User: An arginine sits amid hydrophobic side chains on the strands of my target, a phage head-tail joining protein. How does my nanobody meet it?

Target: MFDTRIEILEYRQMRDEYNDRTQELMRVAVCYAQRTESGGRENLYAGRIVHENEVVYTIRYREGLRAGMIVNDGGAQHRITSIHAEGRRWRLHLKTMKSDAES

Starting nanobody: EVQLLESGGGEVQPGGSLRLSCAASGFTVASYNMSWYRQAPGKQREWVSEIQRFGGTIYAESVKGRFTISRDNAKNTLYLQMSSLRAEDTAVYYCAKRGWYRGGTHSLHWGQGTLVTVKP

Predicted structure:
Amino acid sequence: MFDTRIEILEYRQMRDEYNDRTQELMRVAVCYAQRTESGGRENLYAGRIVHENEVVYTIRYREGLRAGMIVNDGGAQHRITSIHAEGRRWRLHLKTMKSDAES
Amino acid sequence: EVQLLESGGGEVQPGGSLRLSCAASGFTVASYNMSWYRQAPGKQREWVSEIQRFGGTIYAESVKGRFTISRDNAKNTLYLQMSSLRAEDTAVYYCAKRGWYRGGTHSLHWGQGTLVTVKP
């Protein structure tokens, strides 16, 4: 049930109108995901203590994703801490932690 | 003007420890989410860790339990304490300031980097 539209973002080097280098957050993918959140401290997930603000996004397999990229979920940003494949090139589980830029 | 100066890199044996420092000027470290990134030769730059404005910390799974990000607000300095170092941790390490974002693109500022070499 992949009903959550997400954007995957990465900082990339760009140049402004004065040819100065900048690092801008760019959209590198749009996909639909199954969103699984901890539900707070009450949930144990696969024998692990689930951290507050942990959300797992399950998507169909794609290349080019890595830890440190940012998932934008309706304006909320989550940093990917790890990526776990399911099957041979079938699905990816993106483990993320909330990481809004406005702190 | 935002400036970030990394230091503390060097050579270390496997299993060893290093503490990296990032001296910041032009902004207050405590007011921003701050990160460490690293880049090994021939590889893309990868995110390592982030400390959030209110003190929350997050880590890439590959370093969780071995690295600790922290800051000293009085010295306006970000730290990365690295332990149980492995050959795969060999890289140039960069500290980074994450800028504001509201519905648009925001900037990421980098330092010049400090080299960490873990000898086989």

Expert: That is target R79, which forms a salt bridge with binder E50, hydrogen-bonds to binder Y37 and lies against binder W47 and I58. Numbering runs sequentially along each chain, without an antibody scheme. All structures and binding effects here are computed, and only experiments could confirm them. Each mutant is compared with the template, the best design so far.

User: What does F54S do in CDR2?

Expert: Binder F54 has no consistent target contact. The mutant performs on a par with the template in silico and is not kept. Serine hydrogen-bonds to target D100 through its side chain and backbone, but packing lost elsewhere may offset that.

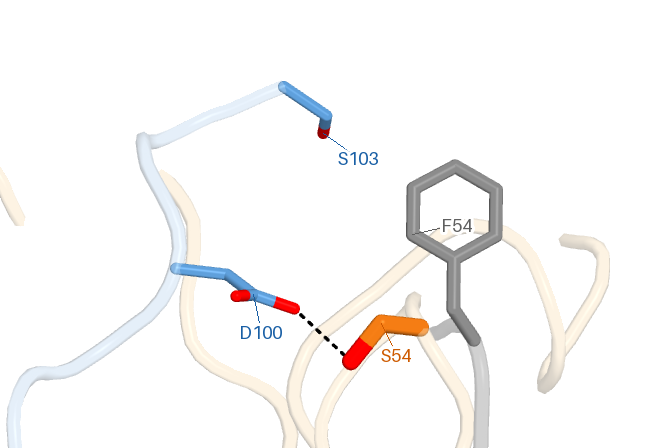
F54S near target D100 and S103, with the old side chain gray, the new one orange and target residues blue. These views use one predicted model apiece and draw its polar contacts as dashes; only those that persist from model to model count as bonds in the text.

User: What about I58V with R98K?

Expert: Binder I58, in CDR2, rests on target R79 and M97. Binder R98, in CDR3, hydrogen-bonds to target Y11, Q77 and S99, touches A101 and sits near the like-charged R79. The pair underperforms in silico, with no reliable binding pose. Lysine may be unable to reproduce arginine's spread of hydrogen bonds, though the smaller valine could also contribute.

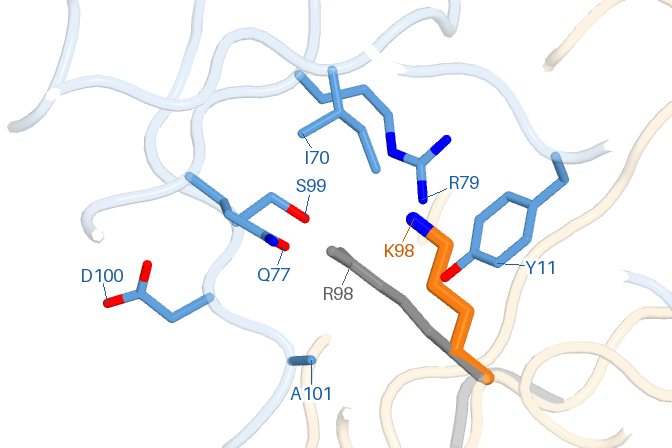
R98K laid onto the template's pose, near target Y11, Q77, R79 and S99.

User: And R98W alone?

Expert: This swap replaces the same hydrogen-bonding arginine with a bulky aromatic. It is computed to be unfavorable, and the nanobody cannot be placed with confidence. Losing the polar network probably outweighs any relief from repulsion by target R79.

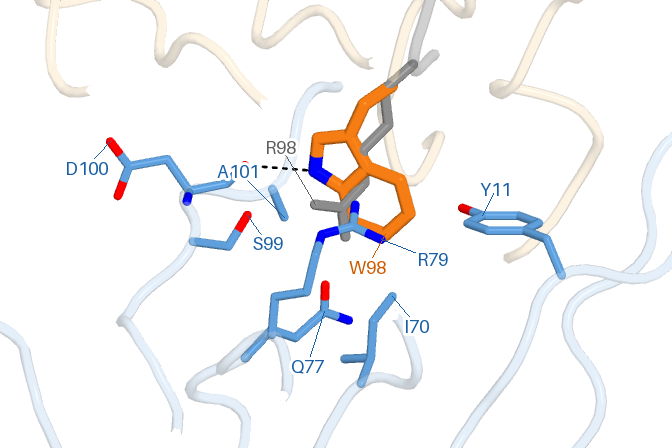
R98W among target Y11, I70, Q77, R79 and S99.

User: How do E50R and R102S fare?

Expert: Binder E50, in CDR2, pairs with target R79 and hydrogen-bonds to target S99, while binder R102, in CDR3, has no regular partner. This mutant underperforms in silico and yields no dependable pose. Putting a positive charge against target R79 is a plausible cause, but the swaps are not separated.

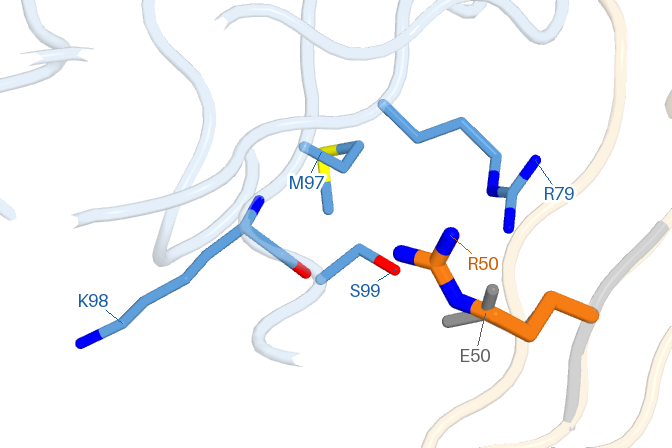
E50R overlaid on the template's pose, beside target R79, M97, K98 and S99.

User: What happens with L108V?

Expert: Binder L108, in CDR3, leans on target Y11 and shares a backbone hydrogen bond with target Q23. Valine is computed to be unfavorable, leaving the pose uncertain. A side chain that branches closer to the backbone may fit that tyrosine less well.

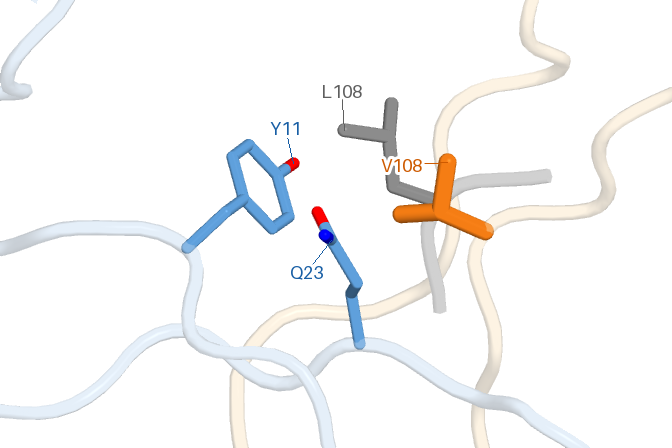
L108V beside target Y11 and Q23.

User: And R98L?

Expert: Leucine replaces the arginine that bonds to target Y11, Q77 and S99. The mutant underperforms in silico, without a trustworthy pose. Together with the lysine and tryptophan mutants, this suggests that the position needs arginine's reach and hydrogen-bond donors.

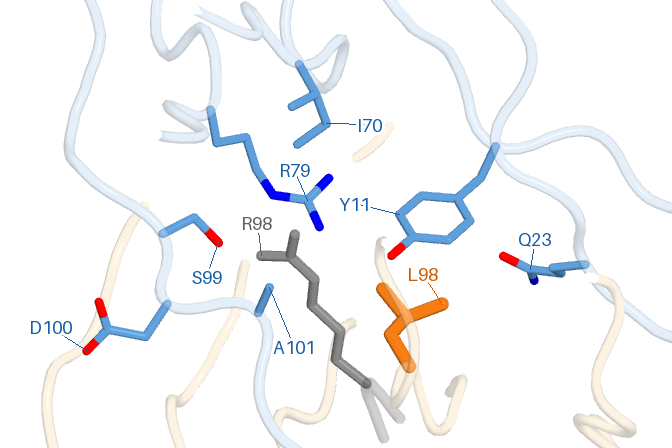
R98L among target Y11, Q23, I70, R79 and S99.

User: What about Y101R with H106I?

Expert: Both are in CDR3, where Y101 only grazes target Q77 and A101, and H106 lies against target Y11 and L25. The mutant outperforms the template in silico by a wide margin, and both swaps carry forward.

Binder R101 forms a salt bridge with target E24. Binder I106 keeps the histidine's packing and adds a backbone hydrogen bond with target L25, while binder R102 pairs with target E17. Charge matching and isoleucine's preference for extended backbones may both help, though neither swap can be credited alone.

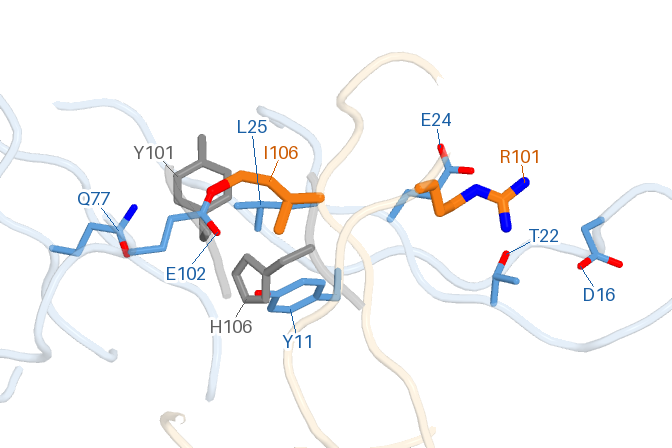
Y101R and H106I with target Y11, E24, L25 and Q77.

User: What do N33Y and S107T do?

Expert: In this template, N33 in CDR1 brushes target S99 and D100, and S107 in CDR3 rests on target E24. The combination is computed to be strongly unfavorable. Tyrosine packs against target S99 and D100 and bonds to the D100 backbone, while threonine skims target Y11 and Q23. Binder R102 loses its salt bridge to target E17, and binder I58 loses contact with target S99. Accommodating the larger ring may disturb the wider interface.

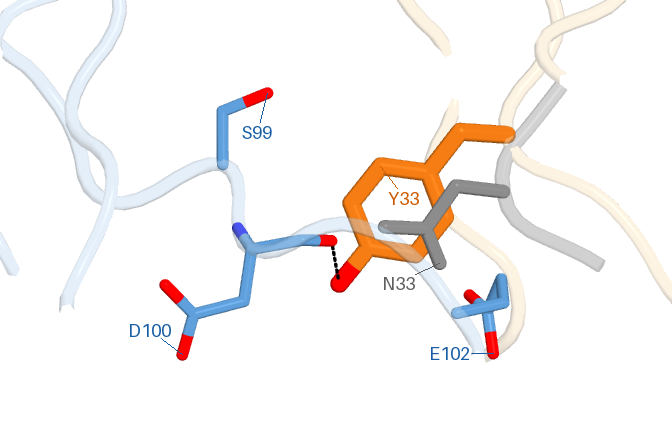
N33Y near target S99, D100 and E102.

User: And S107D with L108I?

Expert: Binder S107 contacts target E24, and binder L108 meets target Y11 and the Q23 backbone. This mutant underperforms badly in silico, and no convincing pose emerges. Aspartate may repel target E24, and isoleucine, like valine, branches early and may fit target Y11 poorly. Either could be responsible.

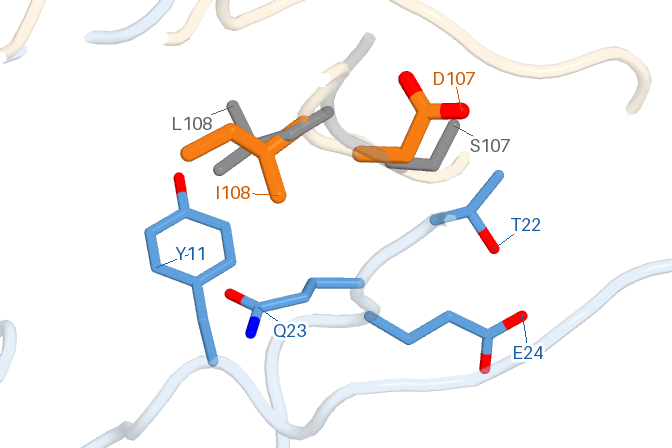
S107D and L108I beside target Y11, T22, Q23 and E24.

User: How about Y59W with T105E?

Expert: Binder Y59, in CDR2, hardly reaches target T81, while binder T105, in CDR3, sits against target E24. Together the swaps are computed to be unfavorable. Tryptophan makes only glancing contact with target T81 and M97. The new glutamate lies near target E24, so charge repulsion is a likely contributor.

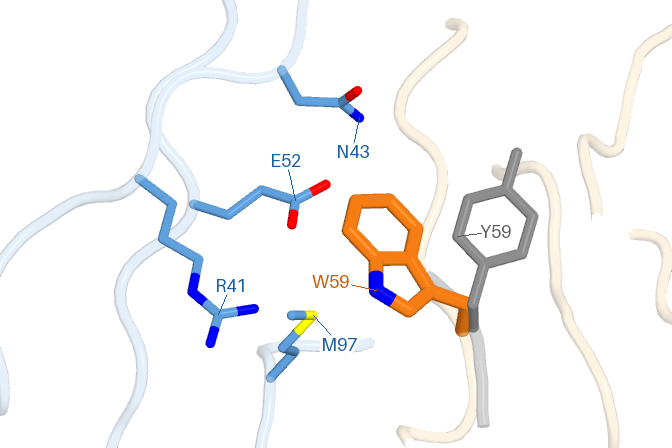
Y59W with target R41, N43, E52 and M97.

User: What about E50I and R101N?

Expert: Binder E50 bonds to target R79 and S99, and binder R101 pairs with target E24. In silico, the mutant underperforms by a large margin and has no reliable pose. Neither replacement can form a salt bridge, which probably explains the drop, though their shares are unknown.

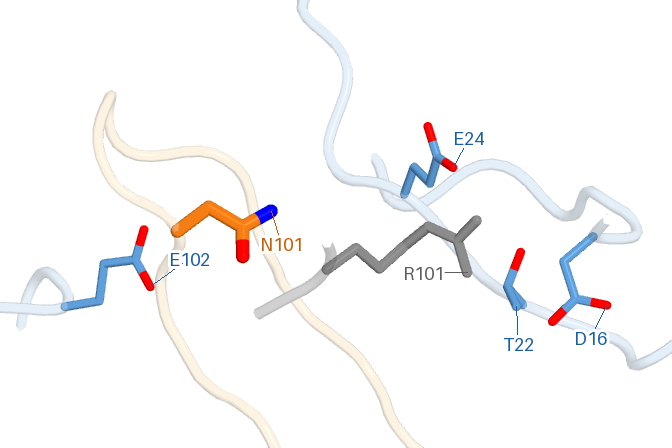
R101N laid onto the template's pose, near target D16, T22, E24 and E102.

User: And S107T by itself?

Expert: The serine being replaced rests on target E24. This swap is computed to be favorable and joins the template. Threonine only lightly touches target Y11, Q23 and E24. Binder Q52 gains packing against target S99, and binder R101 loses packing against target E24 but keeps its salt bridge.

These contacts do not explain the gain, though threonine may steady an extended backbone. The result does point to N33Y as the liability in the earlier pairing.

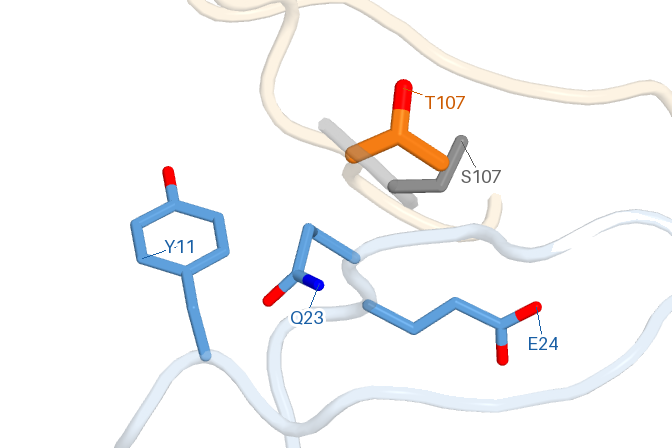
S107T beside target Y11, Q23 and E24.

User: What happens with E50A and R101S?

Expert: The old residues form the salt bridges to target R79 and E24, respectively. The mutant is computed to be highly unfavorable, with its placement unresolved. Small replacements fare poorly just as the larger ones do, suggesting that one or both charges matter.

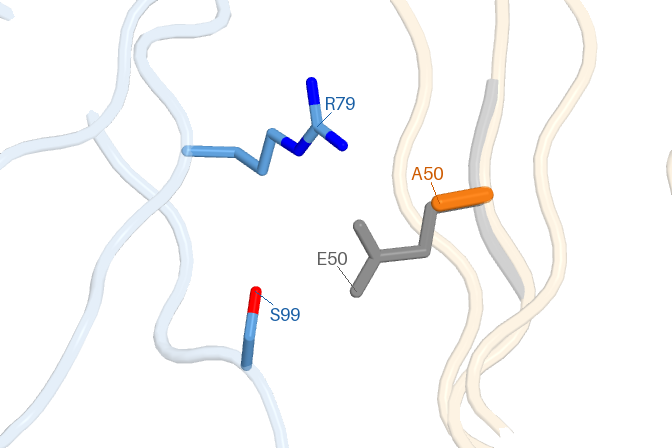
E50A overlaid on the template's pose, next to target R79 and S99.

User: And Y32K with I58N?

Expert: Binder Y32, in CDR1, grazes target E102, and binder I58 covers target R79 and M97. The pair underperforms in silico. Lysine gains a salt bridge to target E102, while asparagine touches target M97 and bonds to the target K98 backbone. However, target R79 loses both its packing with this position and its hydrogen bond to binder Y37. The new polar contacts may not repay those losses.

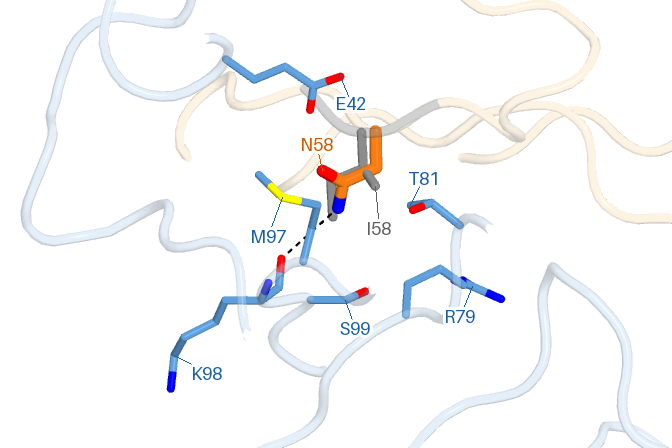
I58N among target R79, T81, M97, K98 and S99.

User: What does Q52T do?

Expert: Binder Q52, in CDR2, bonds to the backbone of target K98 and lies against target S99 and D100. The swap is computed to be roughly neutral, so the template stays. Threonine retains only the D100 packing, which suggests that glutamine's other contacts add little.

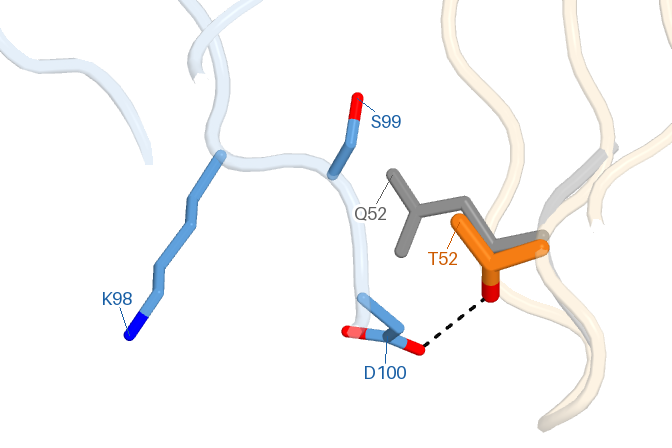
Q52T beside target K98, S99 and D100.

User: And Q52T together with F54S?

Expert: Binder Q52 has those same contacts, and in this template F54 touches target D100 and bonds to it through the backbone. The double mutant outperforms the template in silico and replaces it.

Both new hydroxyls hydrogen-bond to target D100, as do the backbones of binder R53 and S54. Binder S35 also gains a bond to target R79. Two small polar residues may let CDR2 settle around the aspartate. Neither swap helps alone, which suggests cooperation, although the F54S comparison uses an earlier template.

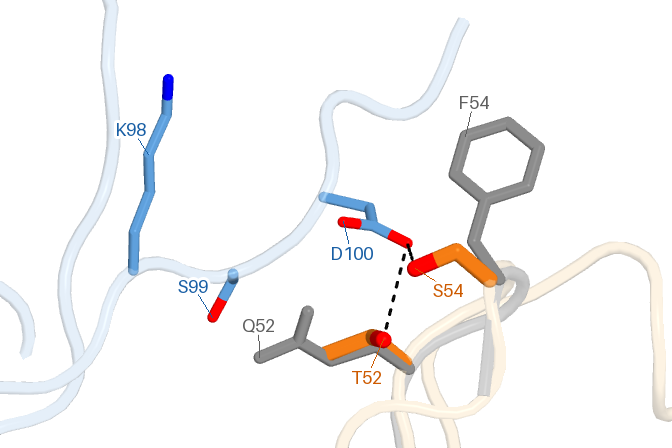
Q52T and F54S beside target K98, S99 and D100.

User: What about S35G with T105A?

Expert: Binder S35, in CDR1, hydrogen-bonds to target R79, and binder T105 rests on target E24. This mutant is computed to be unfavorable. Glycine makes no lasting target contact, and alanine scarcely reaches target E24. Either loss could account for the result, as could glycine's flexibility.

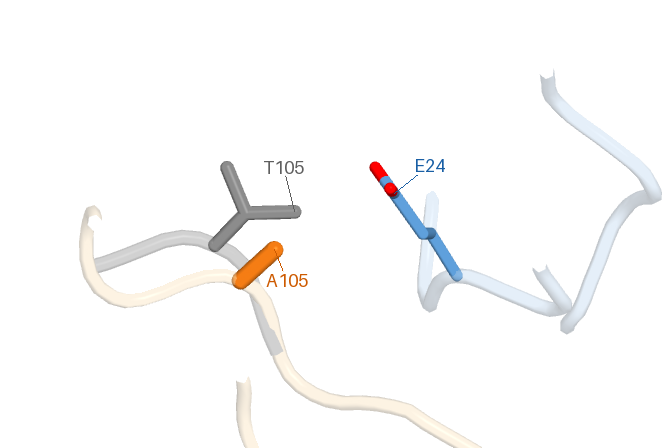
T105A next to target E24.

User: Which design comes out best overall?

Expert: The one carrying Q52T, F54S, Y101R, H106I and S107T. It far outperforms the start in silico, and its interface is predicted with confidence.

Final nanobody: EVQLLESGGGEVQPGGSLRLSCAASGFTVASYNMSWYRQAPGKQREWVSEITRSGGTIYAESVKGRFTISRDNAKNTLYLQMSSLRAEDTAVYYCAKRGWRRGGTITLHWGQGTLVTVKP

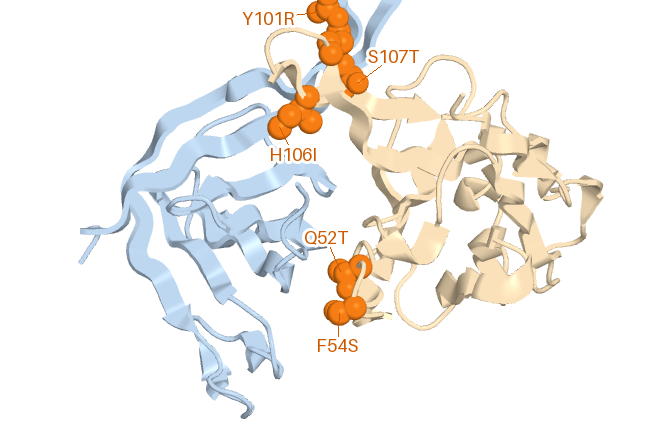
The whole final complex, with the target pale blue, the binder pale orange and side chains that differ from the start as orange spheres.

User: So what does this target want from a binder?

Expert: The predictions favor surrounding target R79 with an acid at binder position 50, hydrogen-bonding groups at 35 and 37, and hydrophobic packing at 47 and 58. They also favor arginine at binder position 98, which in the final design bonds to target Y11 and Q77 and pairs with target E102.

Along target Q23 to L25, they favor a CDR3 that pairs backbone to backbone through I106 and L108, with threonines at 105 and 107. Binder R101 complements the acidic target E17 and E24. Around target D100, small hydroxyl side chains at binder positions 52 and 54 are favored together.

The clearest things to avoid are replacing binder R98 and shortening L108, followed by tyrosine at binder position 33. On the less certain evidence of paired swaps, the predictions also discourage removing the charges at binder positions 50 and 101, placing acids beside target E24, and giving up contacts around target R79.